Substitutions in a minibinder against a bacterial nucleotidyltransferase domain

The target is a bacterial nucleotidyltransferase domain-containing protein.

Target sequence: MAADLKTISETIKNYANDVRHVMPVDKVILFGSYAKGTATEQSDIDICFFLQSFLGKRRVDILYELLELTHKYKGVYFEPTVFPTEEIERGNPFVQEILRTGIEL

Starting binder: QNLSEFENPEYDTIIQDDEVGAFAFLRKKTKEVVFISKKGMLVFKSAEEFLKFIKENYPAYLRVAEFKLKWKLSR

Here is the predicted structure of the unmutated complex.
């Protein structure tokens, strides 16, 4: 069952762990329908990474790396996004909503 | 619109770069791609036309756009 929270939770944690292994992650927030408990089998898994540093890479290149890491997780649809950690303090409306409604992992 | 609209039933997000001010959305029903930038809004009739535009004008986004469009159009 795609909505089996225990199996999905383990998959989400494994993906987040893969990302932590290769880039300087400060915070990981699950958000959207999976965080709200309204997800279906066709729902994307919305996950936001906050990085201490982009290490001189463009945001779009970081996003590509996050997407490449999703290939090994068959049967689930990760939708990653990424911000520098400092964006938390800048009042970005997308970031503030993610922090308000999300579940930190 | 609600700024927390991360699961829109009519659109899939292809590009969302707040820093650059560039956005692209796939209309699920029509397969059109809407691209929004500081220069305005463009509507492409297909993913192919959009990707050609991205390759020529915003090459940094090409790999992400190709990845996401392949994913979103396959389901």

Every structure and binding effect here is a computational call on a modelled interface, not a measurement.

The first mutant is F67Y+K68E, in the binder's third helix. Phe67 lies against target Tyr64, Leu67 and His71, while Lys68 touches target Leu67 and forms a salt bridge with Glu79. Predicted engagement falls far below that of the parent, meaning the best design so far. No reliable pose emerges. Putting an acid opposite Glu79 is a plausible cause, though the tyrosine's added hydroxyl could also matter.

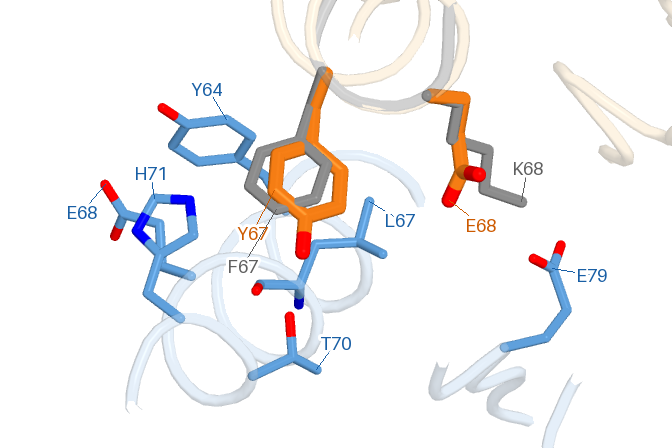
F67Y+K68E overlaid on the parent's pose near target Tyr64, Leu67, His71 and Glu79, with old side chains gray, new ones orange and target residues blue. Each close-up shows one of several predicted models, with close polar atoms joined by dashes; the discussion ignores those that don't recur across predictions.

F67A+R75H replaces the same phenylalanine along with the binder's terminal Arg75, which pairs with target Asp44 and rests on Tyr77. This binder is predicted to bind much more weakly and cannot be placed with confidence. Alanine removes the ring and histidine is shorter and mostly uncharged, so either loss could be responsible.

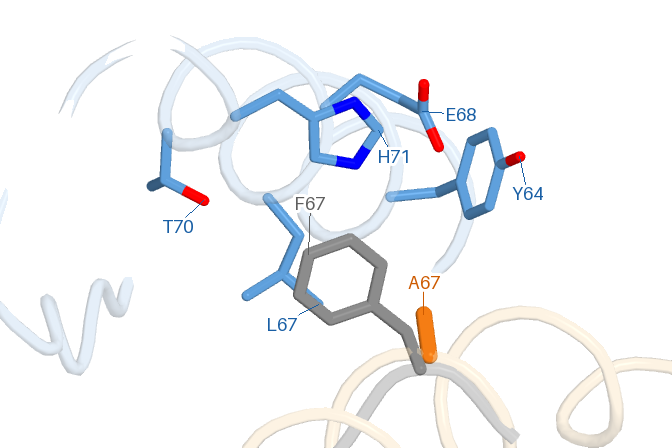
F67A beside target Tyr64, Leu67 and His71.

R63V+W71M alters two more sites on the third helix. Binder Arg63 bridges to target Asp61 and leans on Tyr64, and binder Trp71 contacts target Tyr77. If both go in, the computed verdict is severe impairment, with no dependable pose. Valine cannot make the salt bridge and is a poor helix former, but its effect cannot be separated from the methionine's.

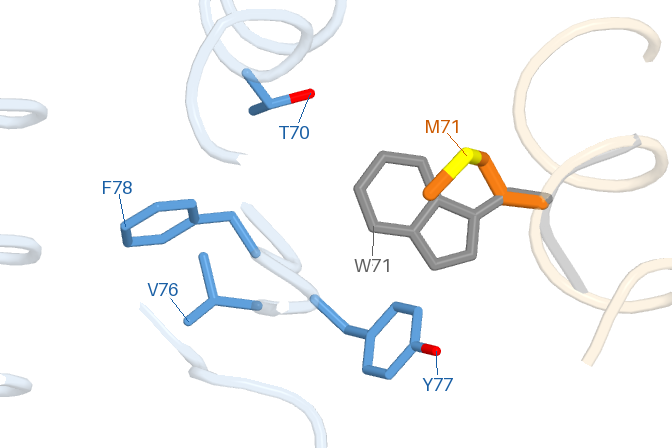
W71M overlaid on the parent's pose near target Thr70, Val76, Tyr77 and Phe78.

Consider F67L alone, at the binder ring that meets target Tyr64, Leu67 and His71. It leaves predicted binding about where it was, and the parent stays. Leucine keeps only the Tyr64 contact. That suggests a reasonably large hydrophobic side chain is enough here, even without aromaticity.

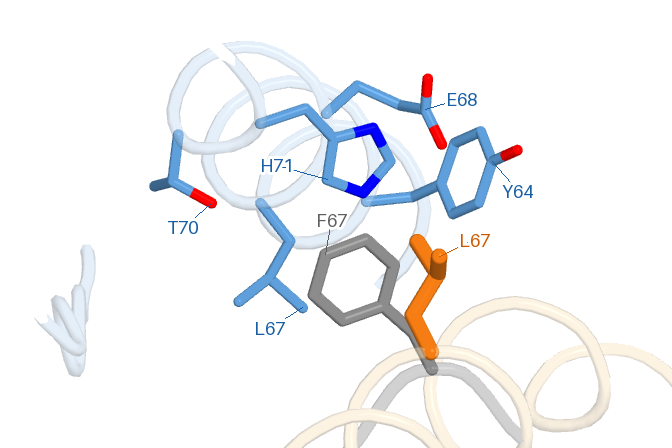
F67L beside target Tyr64, Leu67 and His71.

R63L+R75L swaps out the binder arginines that pair with target Asp61 and Asp44. Modelled engagement is greatly reduced, and the binder's position becomes uncertain. Leucine could supply some of the packing of an arginine stem but none of its charge, so the likely cost is in one or both salt bridges.

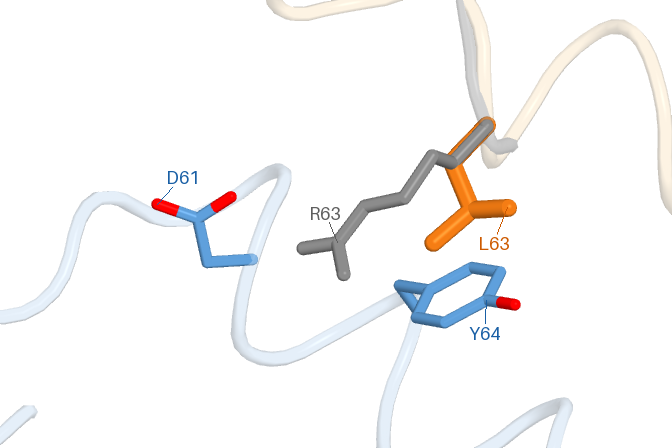
R63L overlaid on the parent's pose near target Asp61 and Tyr64.

D12Y+K68Q changes Asp12, on the binder's first strand and close to the like-charged target Asp44, and Lys68, the partner of target Glu79. The mutant is expected to bind about as strongly as the parent and is not kept. Tyr12 finds no lasting contact, while Gln68 still touches target Leu67 and hydrogen-bonds to Glu79. Binder Asp18 also gains a bridge to target Arg59, and binder Phe67 reaches target Glu68. A neutral donor may suffice at 68, or relief of the repulsion at 12 may offset a loss.

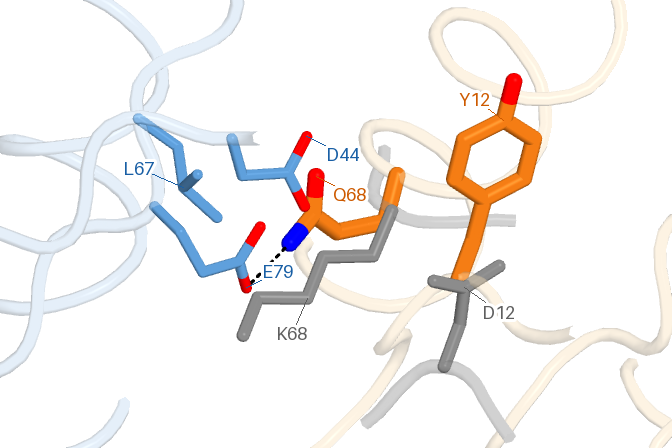
D12Y+K68Q with target Asp44, Leu67 and Glu79.

A60P+W71Q works on both ends of the third helix, where binder Ala60 only grazes target Arg58 and Val60 and binder Trp71 lies against target Tyr77. With these substitutions the prediction is an improvement, and this becomes the parent. Pro60 sits against target Arg58, while Gln71 has no consistent contact in this model. Proline often suits a helix's first turn and may steady it, though neither change is isolated. The tryptophan is evidently dispensable in this combination.

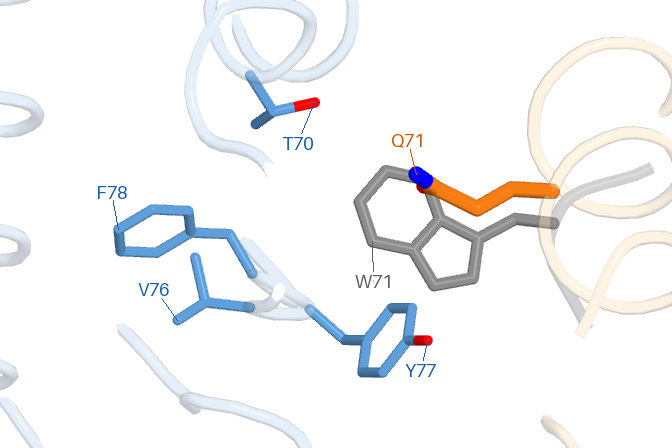
W71Q near target Thr70, Val76, Tyr77 and Phe78.

Take Y61V+V64T. Binder Tyr61 covers target Val60, and binder Val64 nestles among target Val60, Tyr64 and Leu67. The pair worsens predicted binding drastically, leaving no trustworthy pose. Threonine is about valine's size but brings a hydroxyl into a greasy patch, and valine at 61 gives up most of the ring's surface. Either could undermine the packing.

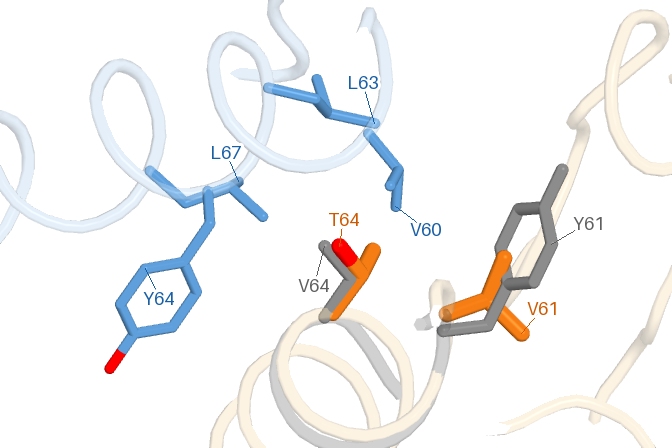
Y61V+V64T overlaid on the parent's pose near target Val60, Leu63, Tyr64 and Leu67.

P60Y replaces the binder's new proline, which touches target Arg58. The computed effect on engagement is a large reduction, and the complex is no longer confidently modelled. As the only change, this substitution accounts for the loss. Since alanine and proline both allow a pose, tyrosine is probably too bulky here.

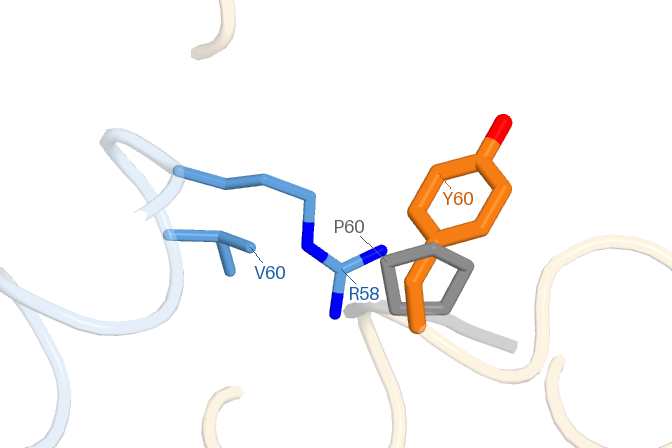
P60Y beside target Arg58 and Val60.

R63Q changes only the binder arginine that meets target Asp61 and Tyr64. This binder is predicted to bind more weakly than the parent. Gln63 retains the Tyr64 contact but loses the salt bridge, which points to the positive charge being useful. That also fits the earlier mutants with valine or leucine here.

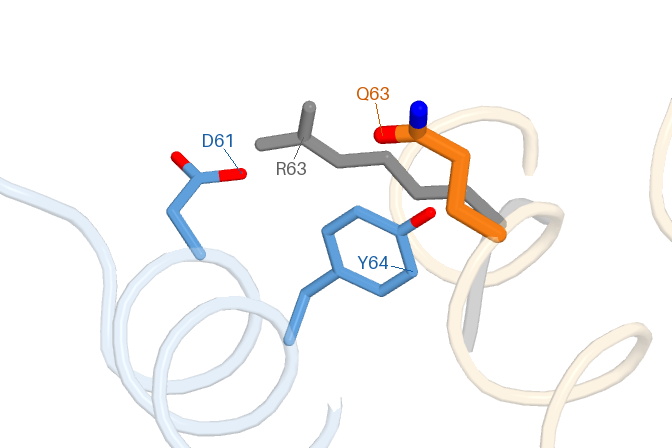
R63Q beside target Asp61 and Tyr64.

Y61I+K72Y removes the binder ring over target Val60 and the binder lysine that bridges both target Asp44 and Glu79. If these are introduced, binding is expected to suffer badly, and no convincing pose remains. Tyrosine cannot balance two neighbouring carboxylates as lysine can. However, the other mutant lacking Tyr61 also fared poorly, so both positions are suspects.

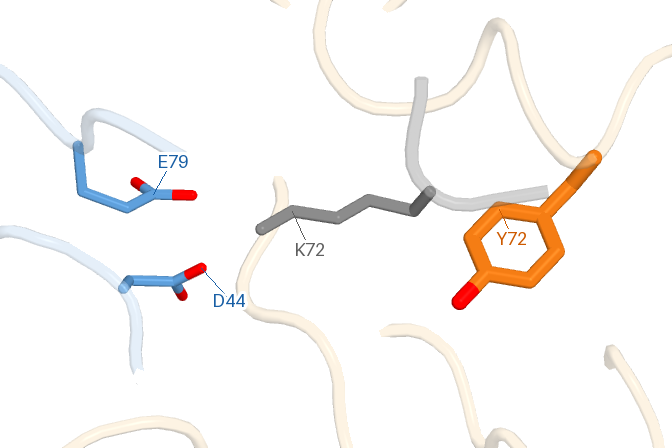
K72Y overlaid on the parent's pose near target Asp44 and Glu79.

Now consider E7D+V64H+F67L. Glu7, in the binder's first helix, touches target Ser33 and hydrogen-bonds to Ser43, while binder Val64 and Phe67 share the surface around target Tyr64 and Leu67. Predicted binding is far worse, without a settled pose. F67L was tolerated alone in the starting design, so suspicion falls on the others, particularly a larger, polar histidine in valine's hydrophobic niche.

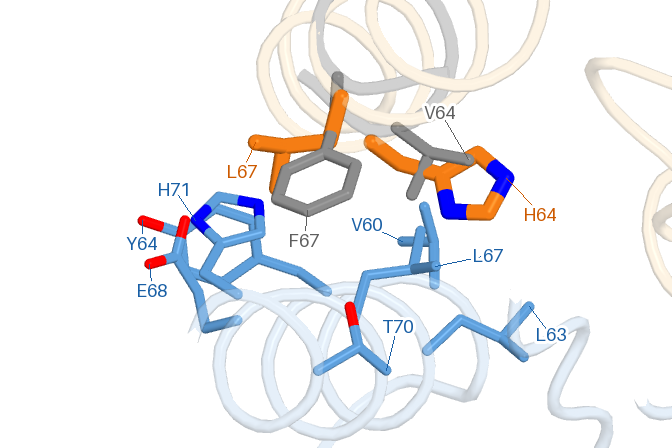
V64H and F67L with target Val60, Leu63, Tyr64, Leu67 and His71.

Q16F sits on the binder's first strand, where Gln16 makes only glancing contact with target Arg59 and Phe94. Modelled engagement improves, and the substitution is carried forward. Phe16 packs against target Phe94, and covering that ring with another probably explains the gain. Binder Asp18 also picks up a bridge to target Arg59, although it now lies near the acidic Glu87, and binder Phe67 loses touch with target His71.

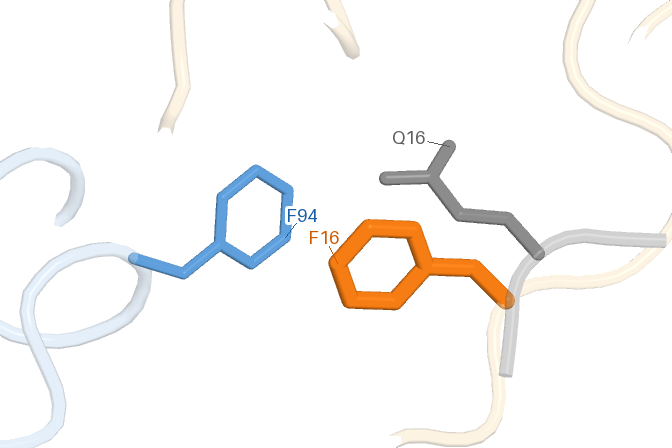
Q16F beside target Phe94.

E32K reverses a charge on the binder's third strand, where Glu32 has no regular partner on the target. The mutant is predicted to bind as well as the parent, which is retained. Lys32 makes no contact either, as suits a position away from the interface. Elsewhere, binder Phe67 regains target His71 and binder Glu7 comes near target Asp46.

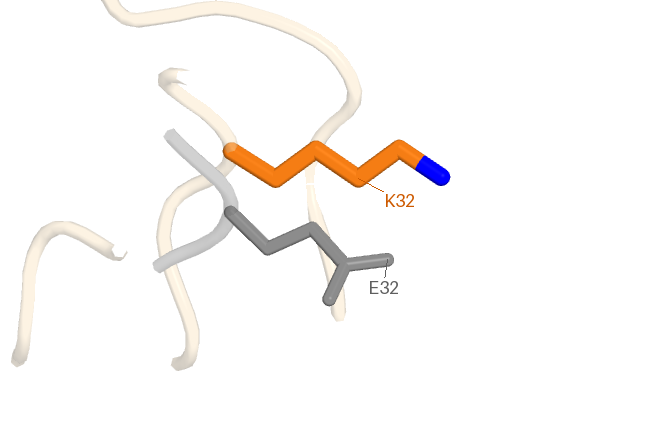
E32K, with no target residue close enough to draw.

F6Y+D12Y+L42K spans three parts of the binder. Phe6 in the first helix touches target Phe94, Asp12 sits near target Asp44, and Leu42 on the fourth strand has no steady contact. With all three, the computed verdict is improvement, making this the parent. Tyr6 reaches target Phe31 and Asp46 as well as Phe94, Tyr12 just brushes Asp44, and Lys42 stays clear of the target. Binder Phe67 gains contact with target Tyr64 and His71, while binder Glu7 lies near the like-charged Asp46. Tyrosine may suit a site that mixes rings with an acid, and removing Asp12 should ease repulsion, but the credit cannot be divided.

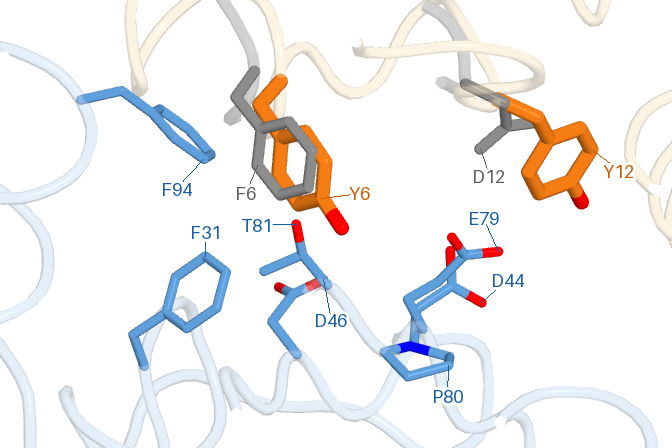
F6Y and D12Y with target Phe31, Asp44, Asp46 and Phe94.

Y6F+E7Q+Y12D reverts both of those tyrosines, at the target's Phe31, Asp46 and Phe94 patch and beside its Asp44. It also neutralizes binder Glu7, which now bridges to target Lys36 while lying near Asp46. The combination worsens predicted binding. Phe6 and Gln7 hold no stable contacts, Asp12 again faces Asp44, and binder Leu3 lets go of target Phe31, Phe94 and Glu97, although binder Asp18 gains Phe94. The first helix seems to lose its grip as a unit.

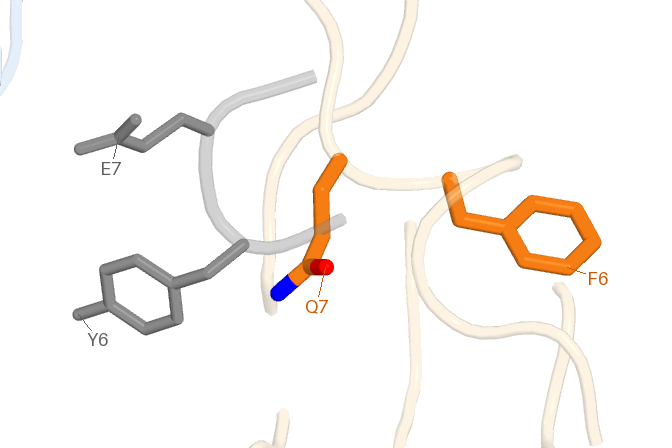
Y6F and E7Q with the old binder overlaid on the new pose and no target residue close enough to draw.

Y6K+R63V changes binder Tyr6, against target Phe31, Asp46 and Phe94, and binder Arg63, against target Asp61 and Tyr64. Predicted engagement drops steeply, and the binder cannot be reliably placed. Losing Arg63 was already costly alone. Lysine at 6 might pair with Asp46, but is probably a poor substitute for a ring beside two phenylalanines.

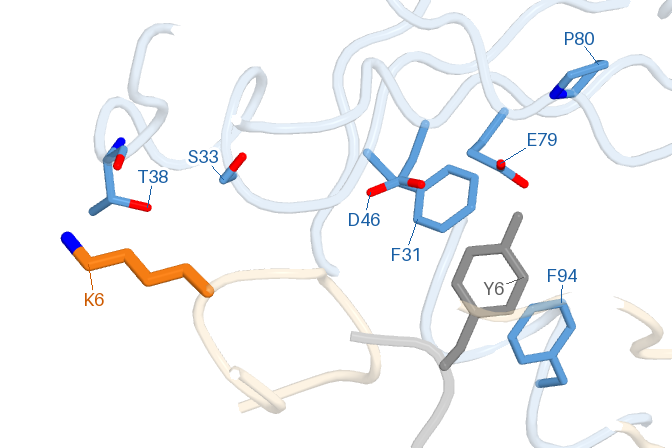
Y6K overlaid on the parent's pose near target Phe31, Asp46 and Phe94.

E48K flips a charge in the binder's second helix, where Glu48 makes no sustained target contact. This binder is expected to match the parent and is not adopted. Lys48 has no partner either, so the charge here seems to matter little.

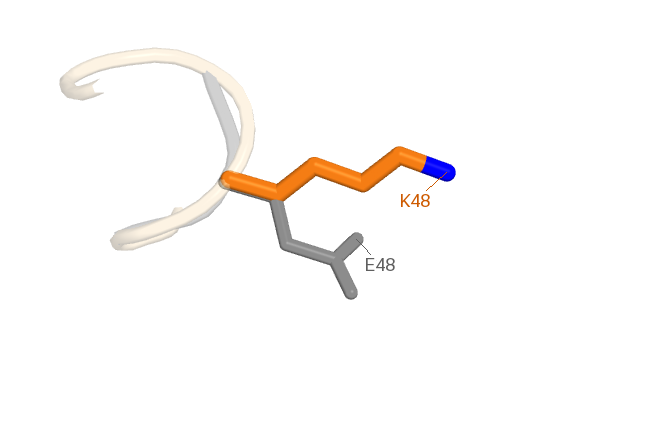
E48K, with no target residue near enough to show.

E5K makes the same swap in the binder's first helix, at a glutamate with no consistent target contact. If it is introduced, the prediction is impaired binding. Lys5 touches target Phe94, while binder Leu3 loses target Phe31. The helix may shift and trade good hydrophobic packing for a poorer contact, so even a residue without a partner can matter.

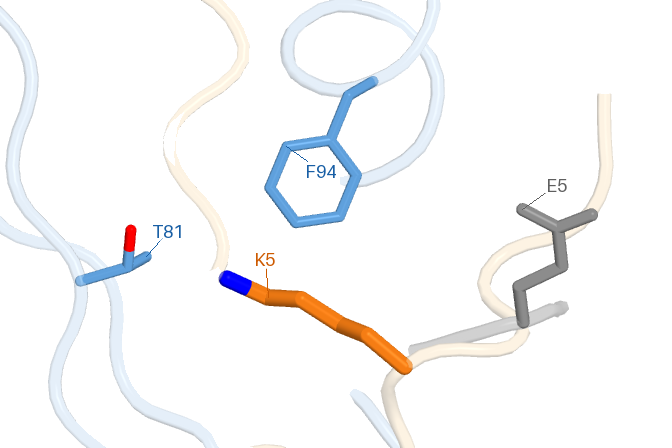
E5K near target Thr81 and Phe94.

The best design overall carries F6Y+D12Y+Q16F+L42K+A60P+W71Q. It has a confidently modelled interface and is predicted to bind far better than the starting binder.

Final binder: QNLSEYENPEYYTIIFDDEVGAFAFLRKKTKEVVFISKKGMKVFKSAEEFLKFIKENYPPYLRVAEFKLKQKLSR

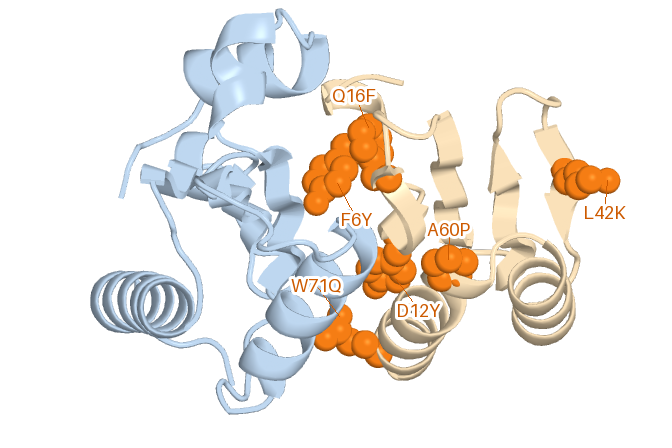
The whole final complex, with the target pale blue, the binder pale orange and side chains that differ from the start as orange spheres.

The predictions favor a binder that covers two hydrophobic patches. Target Val60, Leu63, Tyr64 and Leu67 take the third helix, with a ring at binder position 61, a compact nonpolar residue at 64, phenylalanine or leucine at 67, and a small residue such as proline at 60. Target Phe31 and Phe94 take binder Leu3 and Tyr6, with Phe16 also on Phe94. That ring at 16 is the only gain traced to a single substitution.

Around those patches, the models favor complementary charge. Binder Arg63 meets target Asp61, and binder Lys68, Lys72 and Arg75 serve the acidic pair Asp44 and Glu79, with glutamine apparently acceptable at 68. Binder Asp17 and Asp18 meet target Arg59, and binder Glu7 meets target Lys36. Position 71 can manage with glutamine, which rests on target Tyr77 in the final model, and positions 32 and 48 tolerate charge reversal.

The predictions argue most directly against tyrosine at binder position 60, loss of the charge at 63 and lysine at 5. With less certainty, because the changes came in combinations, they also disfavor polar residues at 64, replacing the rings at 6 or 61, removing the basic residues at 72 or 75, and placing acids opposite target Asp44 or Glu79.